Interviewer: The target is a carrier domain-containing protein from Pseudomonadota: MPLQNQLIEMLAQILQLNASSVIIMDGGTPLLGAIPEFDSMAVVTIITALEERFGFVVDDDEIDASVFETVGSLTVFVEAKLQEG

The starting nanobody, numbered sequentially along its chain, is: EVQLVESGGGLVQAGGSLRLFCAASGFTVSDYIMAWLRQAPGKRREWVALIFPLGGTLYADSVKDRFTISRDNAKNTVSLQMNSLKPEDTAIYFCARNRSGGRTLWGQGTQVTVSS

Co-folded model of the target and the binder:
Amino acid sequence: MPLQNQLIEMLAQILQLNASSVIIMDGGTPLLGAIPEFDSMAVVTIITALEERFGFVVDDDEIDASVFETVGSLTVFVEAKLQEG
Amino acid sequence: EVQLVESGGGLVQAGGSLRLFCAASGFTVSDYIMAWLRQAPGKRREWVALIFPLGGTLYADSVKDRFTISRDNAKNTVSLQMNSLKPEDTAIYFCARNRSGGRTLWGQGTQVTVSS
Repeated sequence: MPLQNQLIEMLAQILQLNASSVIIMDGGTPLLGAIPEFDSMAVVTIITALEERFGFVVDDDEIDASVFETVGSLTVFVEAKLQEG
Repeated sequence: EVQLVESGGGLVQAGGSLRLFCAASGFTVSDYIMAWLRQAPGKRREWVALIFPLGGTLYADSVKDRFTISRDNAKNTVSLQMNSLKPEDTAIYFCARNRSGGRTLWGQGTQVTVSS
């Protein structure tokens, strides 16, 4: 829960989402293919922000479209990275 | 169980200031996106301001630079400082928590009336 809402904050800042979109976002909210601002440059920016915020490293072979399918799939990915401790 | 209670509304002259408070119980405000919305008579509910878990904020263009949303984690409250009030700001103001488990949580609202 707290991690998911922190990720929604990062997404909103990077993608410049409006408040009405943000308040209804949850784990089921689709990302890639659903939000026009969510392009390949946004993916790179988001990954960089995750690495900086959480202190882990993301290799290119760890990323595919399924990671960015929804807010929930992104949350699961970040949770897994945090547990690799 | 989970609850939001707004307070601080009232009658104020145009150009004046007012501070609204939102007390939360049953959850921690810093774990959620918290917001203020308003509804004027005969109009749709509109977005005013929100504050994110990490402290980022967003404002509606109509209130930007006049309103400030803030959070007191020790008291588990969210506030809205409203300066330079205009008659157009007259509305019922609601505190809200972002959707969780398919639900957005709302308070009962507090009336703000700005007279000319």

Designer: Every structure and outcome here is a computer prediction, not a laboratory measurement.

Interviewer: Are L to M at position 54 and S to Q at position 100 expected to increase affinity?

Designer: Yes, an increase is expected, and this becomes the reference. In CDR2, M54 keeps leucine's contacts with target Q6, E9 and R53. In CDR3, the longer Q100 rests against target M1, which serine only grazed. Binder L50 gains target V22, while binder R99 loses its salt bridge to target D26. Either mutation could be responsible.

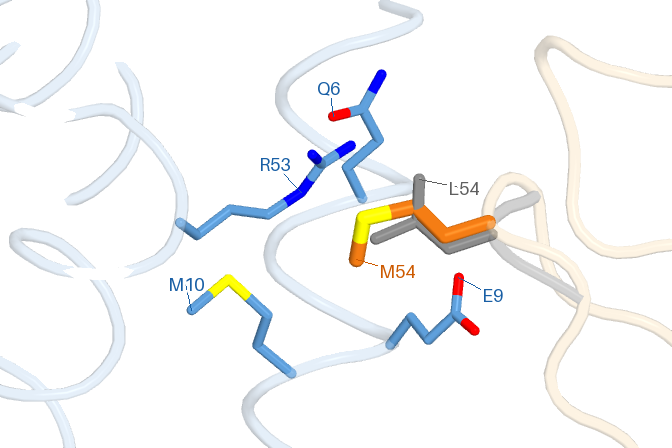
L to M at position 54 near target Q6, E9 and R53, with the old side chain gray, the new one orange and target residues blue. Dashes in these pictures mark polar contacts in a single prediction; the description keeps to bonds found in a majority of the models.

Interviewer: Do P to V at position 53 and N to T at position 98 raise, lower or preserve binding?

Designer: They are predicted to lower it. V53 keeps proline's contact with target N5 and adds M1, Q6 and E9, but T98 loses asparagine's hydrogen bond to N5. That loss, or giving up proline's rigidity, may outweigh the added contact.

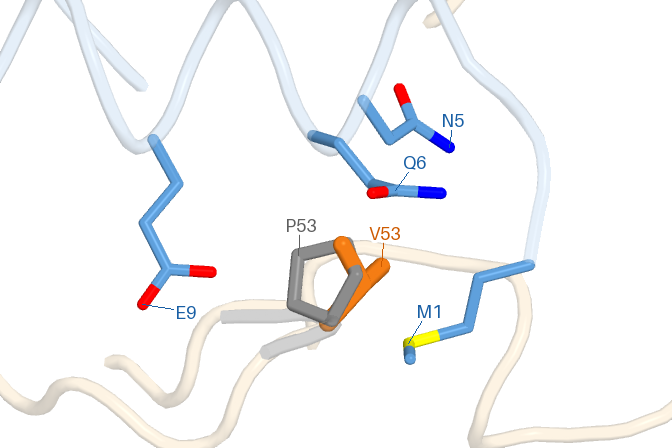
P to V at position 53, with target M1, N5, Q6 and E9.

Interviewer: How does a variant with D to L at position 31 and M to Y at position 54 compare with the reference?

Designer: It probably underperforms by a wide margin. In CDR1, L31 retains aspartate's contacts with target P2 and N5. Y54 keeps methionine's partners and adds a hydrogen bond to target Q6, and binder R99 regains its salt bridge. The contacts don't explain the drop.

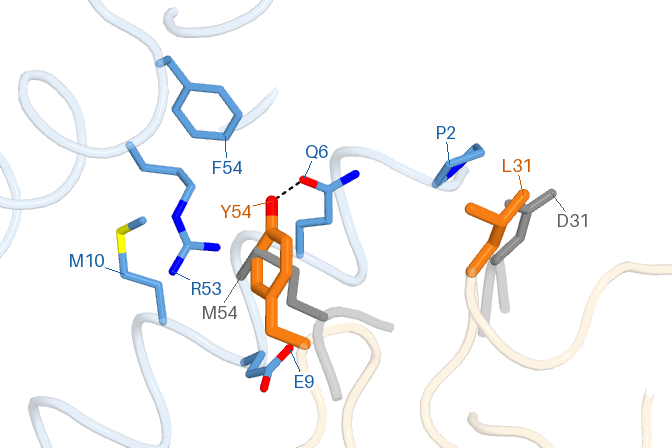
M to Y at position 54 and D to L at position 31, with target P2, Q6, E9 and R53.

Interviewer: For tighter binding, is M to R at position 54 with Q to S at position 100 worth synthesizing?

Designer: No, it is predicted to bind far worse. R54 loses target Q6 and brings a positive charge close to target R53, suggesting repulsion. S100 largely lets go of target M1, and binder G56 loses its backbone hydrogen bond to target E9.

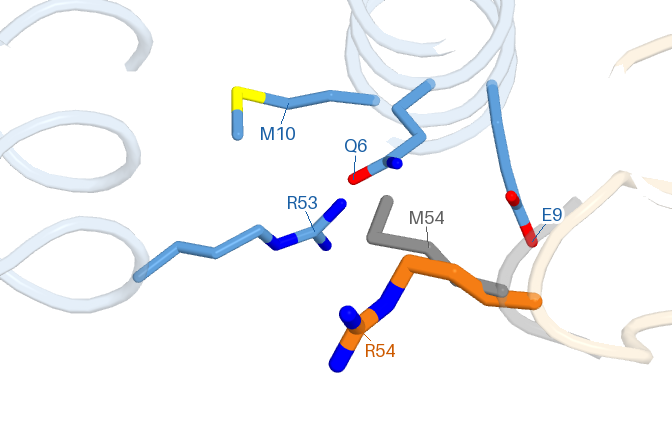
M to R at position 54, with target Q6, E9 and R53.

Interviewer: Are L to F at position 50, F to I at position 52 and G to R at position 102 likely to make the binder stickier?

Designer: No, it is predicted to be much less sticky, and it cannot be placed reliably. In the reference, L50 lies against target A19 and V22, F52 covers E9, A12 and V22, and G102 skims D26. A ring at 50 might crowd that hydrophobic patch, but the other mutations could also matter.

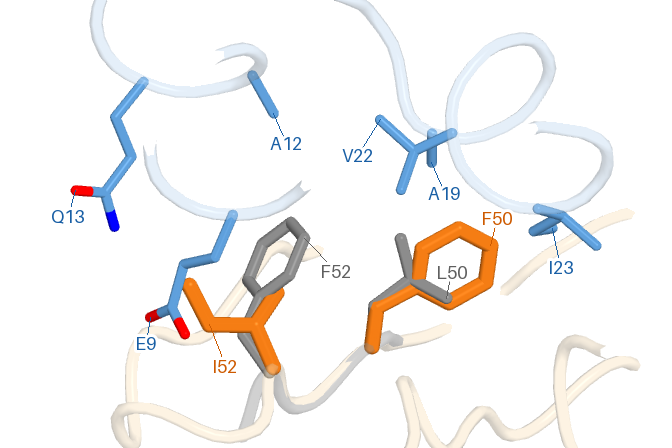
L to F at position 50 and F to I at position 52, laid onto the reference pose near target E9, A12, A19 and V22.

Interviewer: What is the expected outcome of F to L at position 52, P to S at position 53 and M to L at position 54?

Designer: Binding is likely to be badly impaired, and no dependable pose emerges. The original residues span target N5, Q6, E9, A12, V22 and R53. Leucine already occupied 54 in the starting design, so I suspect the other mutations or their combination. Serine might loosen a loop that proline braces.

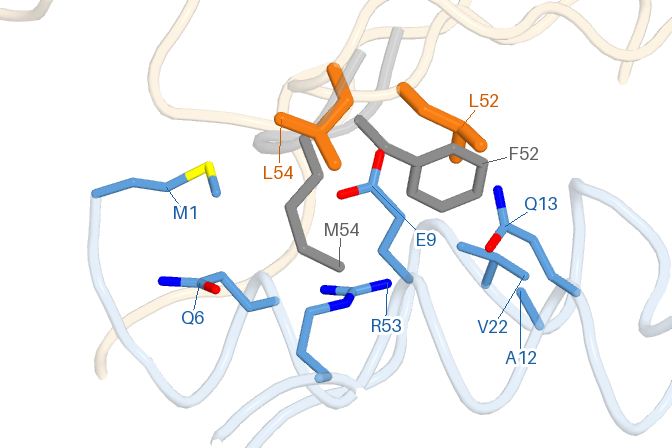
F to L at position 52 and M to L at position 54, with target Q6, E9, A12 and R53.

Interviewer: Should F to W at position 52, M to L at position 54 and L to Y at position 58 increase affinity?

Designer: No, a large decrease is expected, with the binding position unresolved. Larger rings replace F52, beside target A12 and V22, and L58, beside target A19. They may be too bulky for this surface.

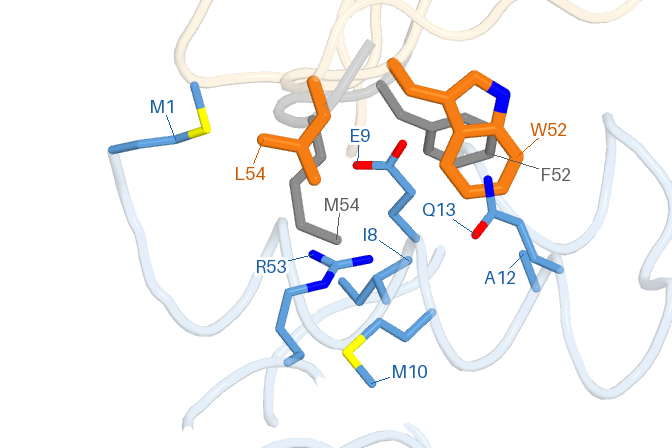
F to W at position 52 and M to L at position 54, with target E9, A12 and R53.

Interviewer: Do G to L at position 56 and T to M at position 104 raise, lower or preserve binding?

Designer: They are predicted to raise it, giving a new reference. L56 keeps glycine's backbone hydrogen bond to target E9 and adds a side chain against E9 and Q13. M104 reaches target I23, where threonine had no lasting contact. Binder G55 also bonds to E9. The added packing plausibly outweighs binder I33 and L50 losing target V22.

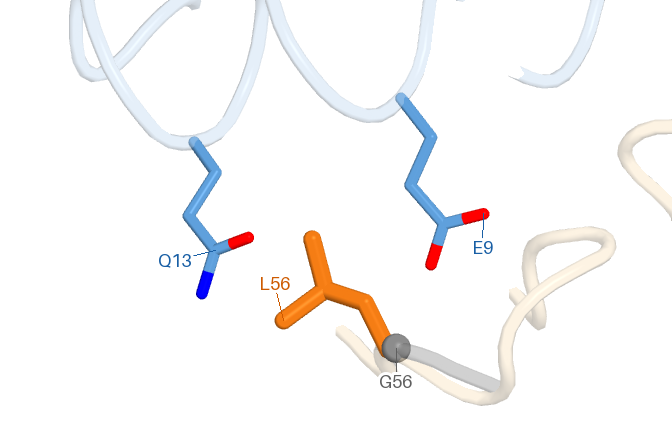
G to L at position 56, with target E9 and Q13.

Interviewer: How does a variant with F to L at position 52, M to G at position 54 and M to F at position 104 compare?

Designer: It probably outperforms the reference, and takes its place. L52 keeps only target E9, G54 keeps only its backbone bond to E9, and F104 stays against I23. Binder L50 and L58 gain target V22, and framework W47 moves from target A19 to I23, while N98 and R99 lose contacts with I23. Smaller CDR2 side chains may let the hydrophobic surfaces settle together, though no mutation is isolated.

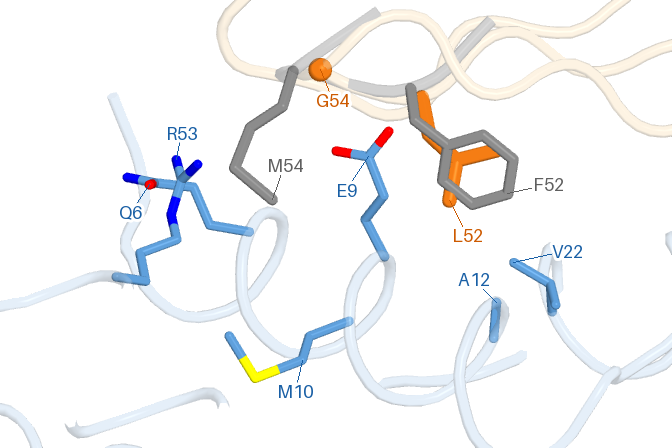
F to L at position 52 and M to G at position 54, with target Q6, E9, A12 and V22.

Interviewer: Is L to M at position 50 with Y to M at position 59 worth synthesizing?

Designer: No, predicted binding is far worse, and the pose is uncertain. L50 now nestles against target A19, V22 and I23, while Y59 only brushes A19. Leucine's branched shape may fit better than flexible methionine, or Y59 may support the nanobody's fold.

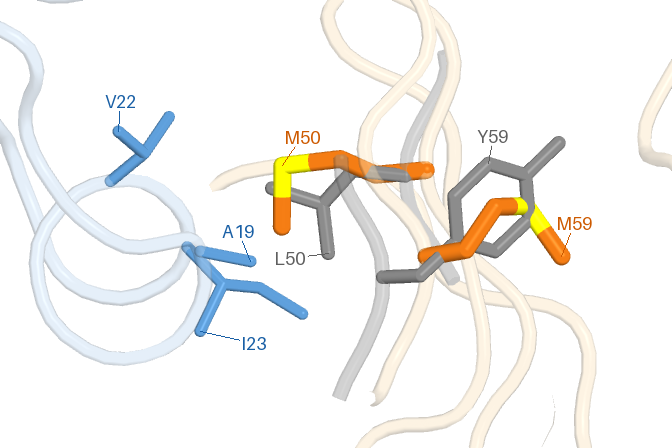
L to M at position 50 and Y to M at position 59, with target A19, V22 and I23.

Interviewer: Are S to V at position 30 and A to M at position 35 likely to make it stickier?

Designer: No, the prediction is much less sticky. Neither residue at 30 holds a steady target contact. M35 meets target I23 as alanine did, but binder L58 loses target V22. The longer side chain might wedge the surfaces apart, though V30 could contribute.

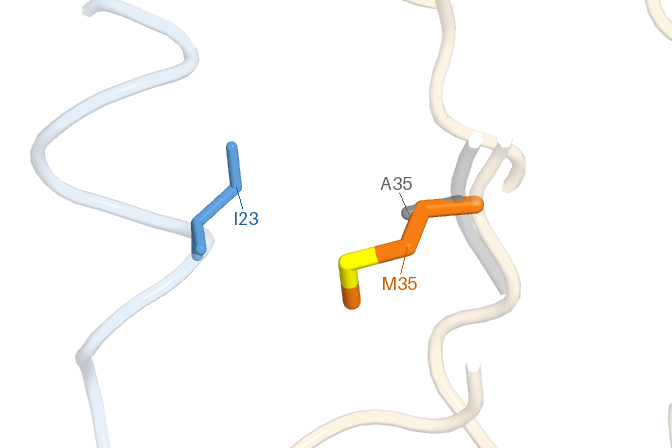
A to M at position 35, with target I23.

Interviewer: What do you expect from L to Y at position 50 and N to S at position 98?

Designer: Binding is likely far below the reference, without a trustworthy pose. Tyrosine brings bulk and a hydroxyl to leucine's place among target A19, V22 and I23. Serine may be too short to reproduce asparagine's hydrogen bond to target N5.

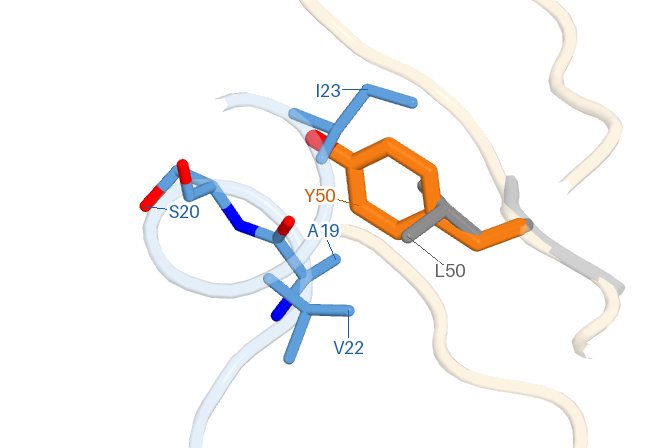
L to Y at position 50, laid onto the reference pose near target A19, V22 and I23.

Interviewer: Are D to N at position 31 and L to I at position 58 expected to increase affinity?

Designer: No, little change is expected, so the reference stays. N31 keeps target P2 and the backbone bond to N5, which needs no side-chain charge. I58 preserves leucine's hydrophobic contacts with target A19 and V22 and adds N18.

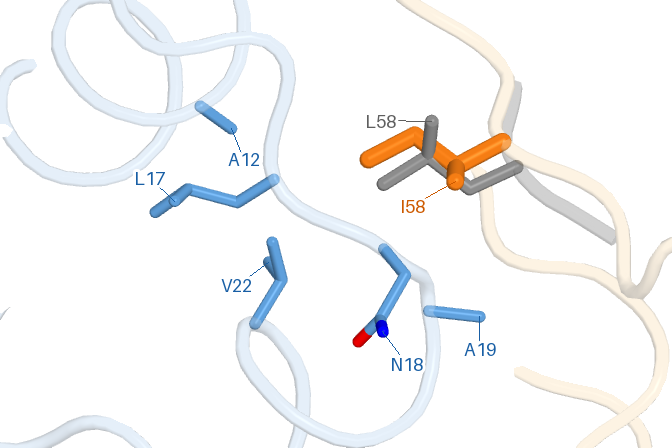
L to I at position 58, with target N18, A19 and V22.

Interviewer: Do Y to K at position 32 and N to R at position 98 raise, lower or preserve binding?

Designer: They are predicted to lower it sharply, leaving no credible pose. Y32 lightly touches target N5, and N98 hydrogen-bonds to it. Long, positively charged replacements may fit poorly around that neutral residue.

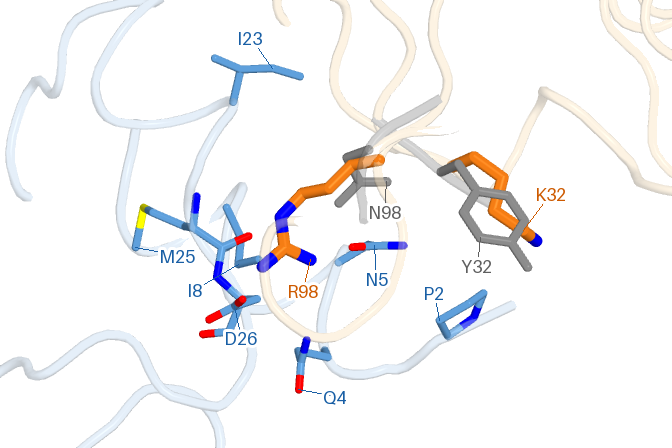
Y to K at position 32 and N to R at position 98, laid onto the reference pose near target P2, N5 and I23.

Interviewer: How do G to A at position 55, L to F at position 56 and R to S at position 99 compare with the reference?

Designer: The variant probably underperforms. F56 retains leucine's contacts, but A55 loses glycine's backbone bond to target E9. S99 gives up arginine's hydrogen bond to the target I24 backbone and its salt bridge to D26, which the current reference has. A new backbone bond from binder G102 to D26 apparently doesn't compensate.

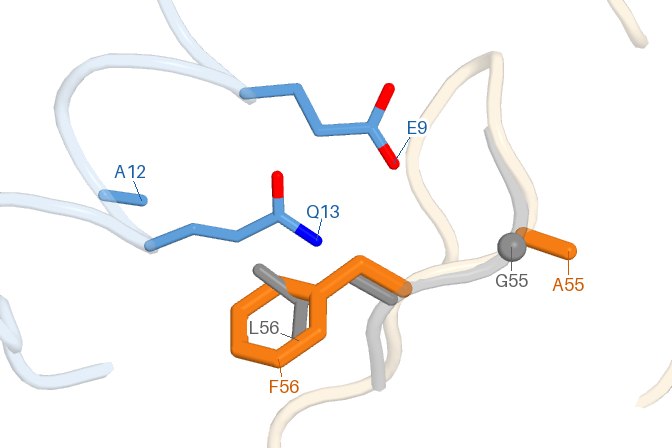
G to A at position 55 and L to F at position 56, with target E9, A12 and Q13.

Interviewer: Is L to K at position 52 with Y to R at position 59 worth synthesizing?

Designer: No, it probably binds far worse, and its placement is unclear. L52 leans on target E9, and Y59 grazes A19. Lysine might seem a natural partner for glutamate, but E9 already bonds to the CDR2 backbone, and burying a charge nearby could be costly. Losing Y59 may also hurt.

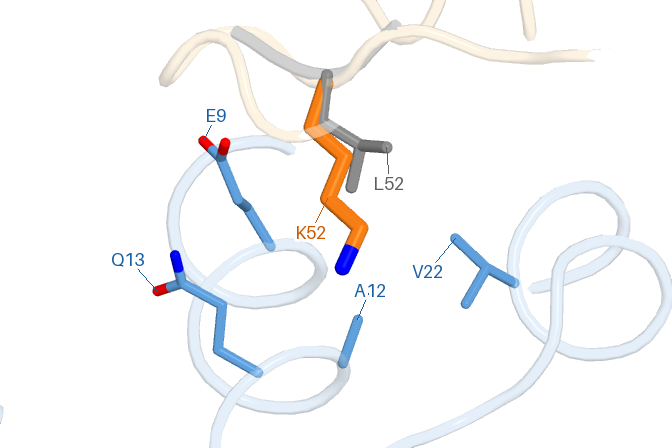
L to K at position 52, laid onto the reference pose near target E9, A12 and V22.

Interviewer: Are G to N at position 55, N to L at position 98 and R to N at position 99 likely to make it stickier?

Designer: No, likely less sticky. N55 keeps the backbone bond to target E9. L98 trades the hydrogen bond to target N5 for contact with I23, and N99 loses I24 and D26. Binder G101 and G102 form new backbone bonds with target M25 and I23, but these seem insufficient.

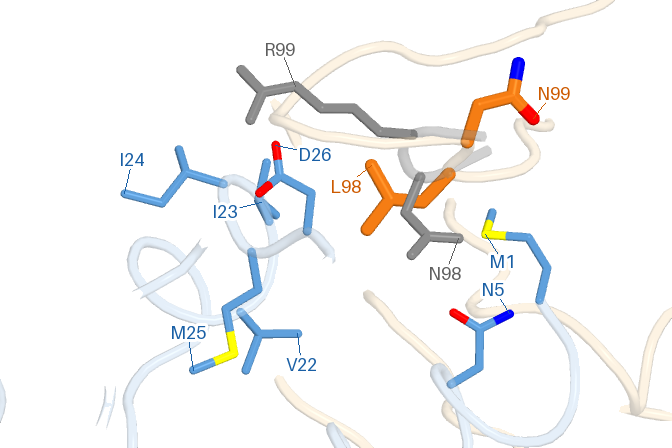
N to L at position 98 and R to N at position 99, with target N5, I23, I24 and D26.

Interviewer: What is the expected outcome of Y to E at position 32, Y to P at position 59 and N to H at position 98?

Designer: Binding is likely to be severely impaired. H98 bonds to the target I23 backbone in place of N5, and binder I33 shifts from target I8 to N5. E32 still only skims N5, and P59 loses a faint contact with A19. The lost N5 bond may matter, as may proline's restricted backbone.

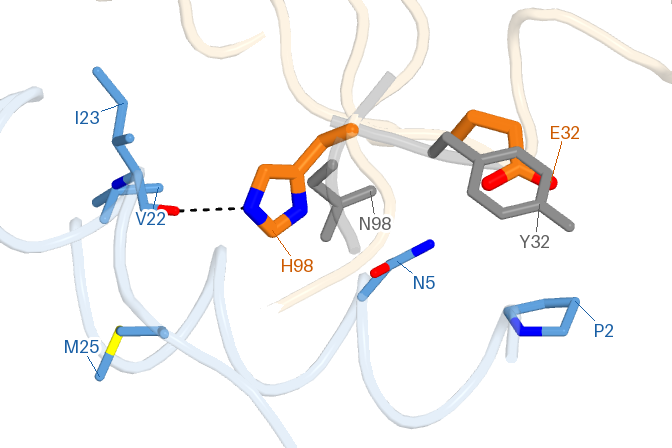
Y to E at position 32 and N to H at position 98, with target P2, N5 and I23.

Interviewer: Should S to V at position 30 and Y to S at position 32 increase affinity?

Designer: No, a large decrease is expected. Position 30 still makes no steady contact, S32 grazes target N5 as tyrosine did, and binder I33 gains N5. That doesn't explain the loss, though either original residue might help shape CDR1.

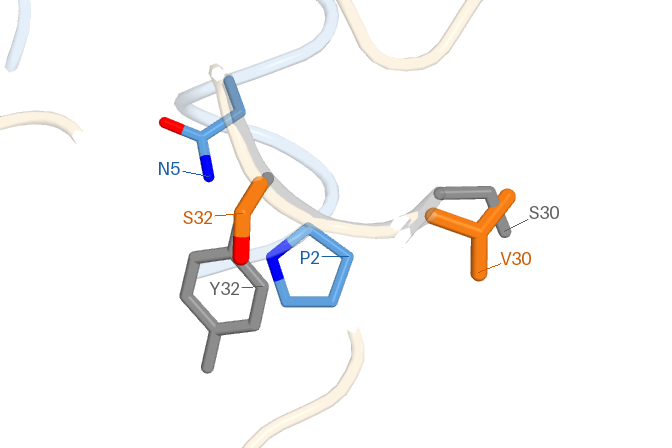
S to V at position 30 and Y to S at position 32, with target P2 and N5.

Interviewer: Which design is best overall?

Designer: The current reference, carrying L52, G54, L56, Q100 and F104. It is predicted to bind far better than the start, with a confidently modelled interface: EVQLVESGGGLVQAGGSLRLFCAASGFTVSDYIMAWLRQAPGKRREWVALILPGGLTLYADSVKDRFTISRDNAKNTVSLQMNSLKPEDTAIYFCARNRQGGRFLWGQGTQVTVSS

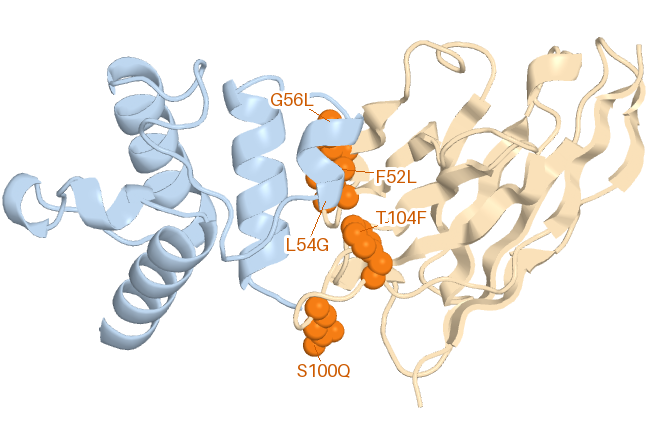
The final complex, with the target pale blue, the binder pale orange and side chains that differ from the start as orange spheres.

Interviewer: What does this target want from a binder?

Designer: The predictions favor hydrophobic cover for target A19, V22 and I23, from small A35, aliphatic L50, leucine or isoleucine at 58, and aromatic W47 and F104. Binder I33 covers target I8. At target E9, they favor backbone hydrogen bonds from G54, G55 and L56, flanked by L52 and P53, with L56 also reaching Q13. The polar anchors are N98 and the backbone at 31 for target N5, and R99 for the target I24 backbone and D26.

They disfavor extra bulk at 35 and 50, positive charge at 52 or near target R53, and replacing N98 or R99. Variants altering S30, Y32 or Y59 also fare poorly despite little direct contact. Because mutations always come in groups here, each single-position preference remains an inference.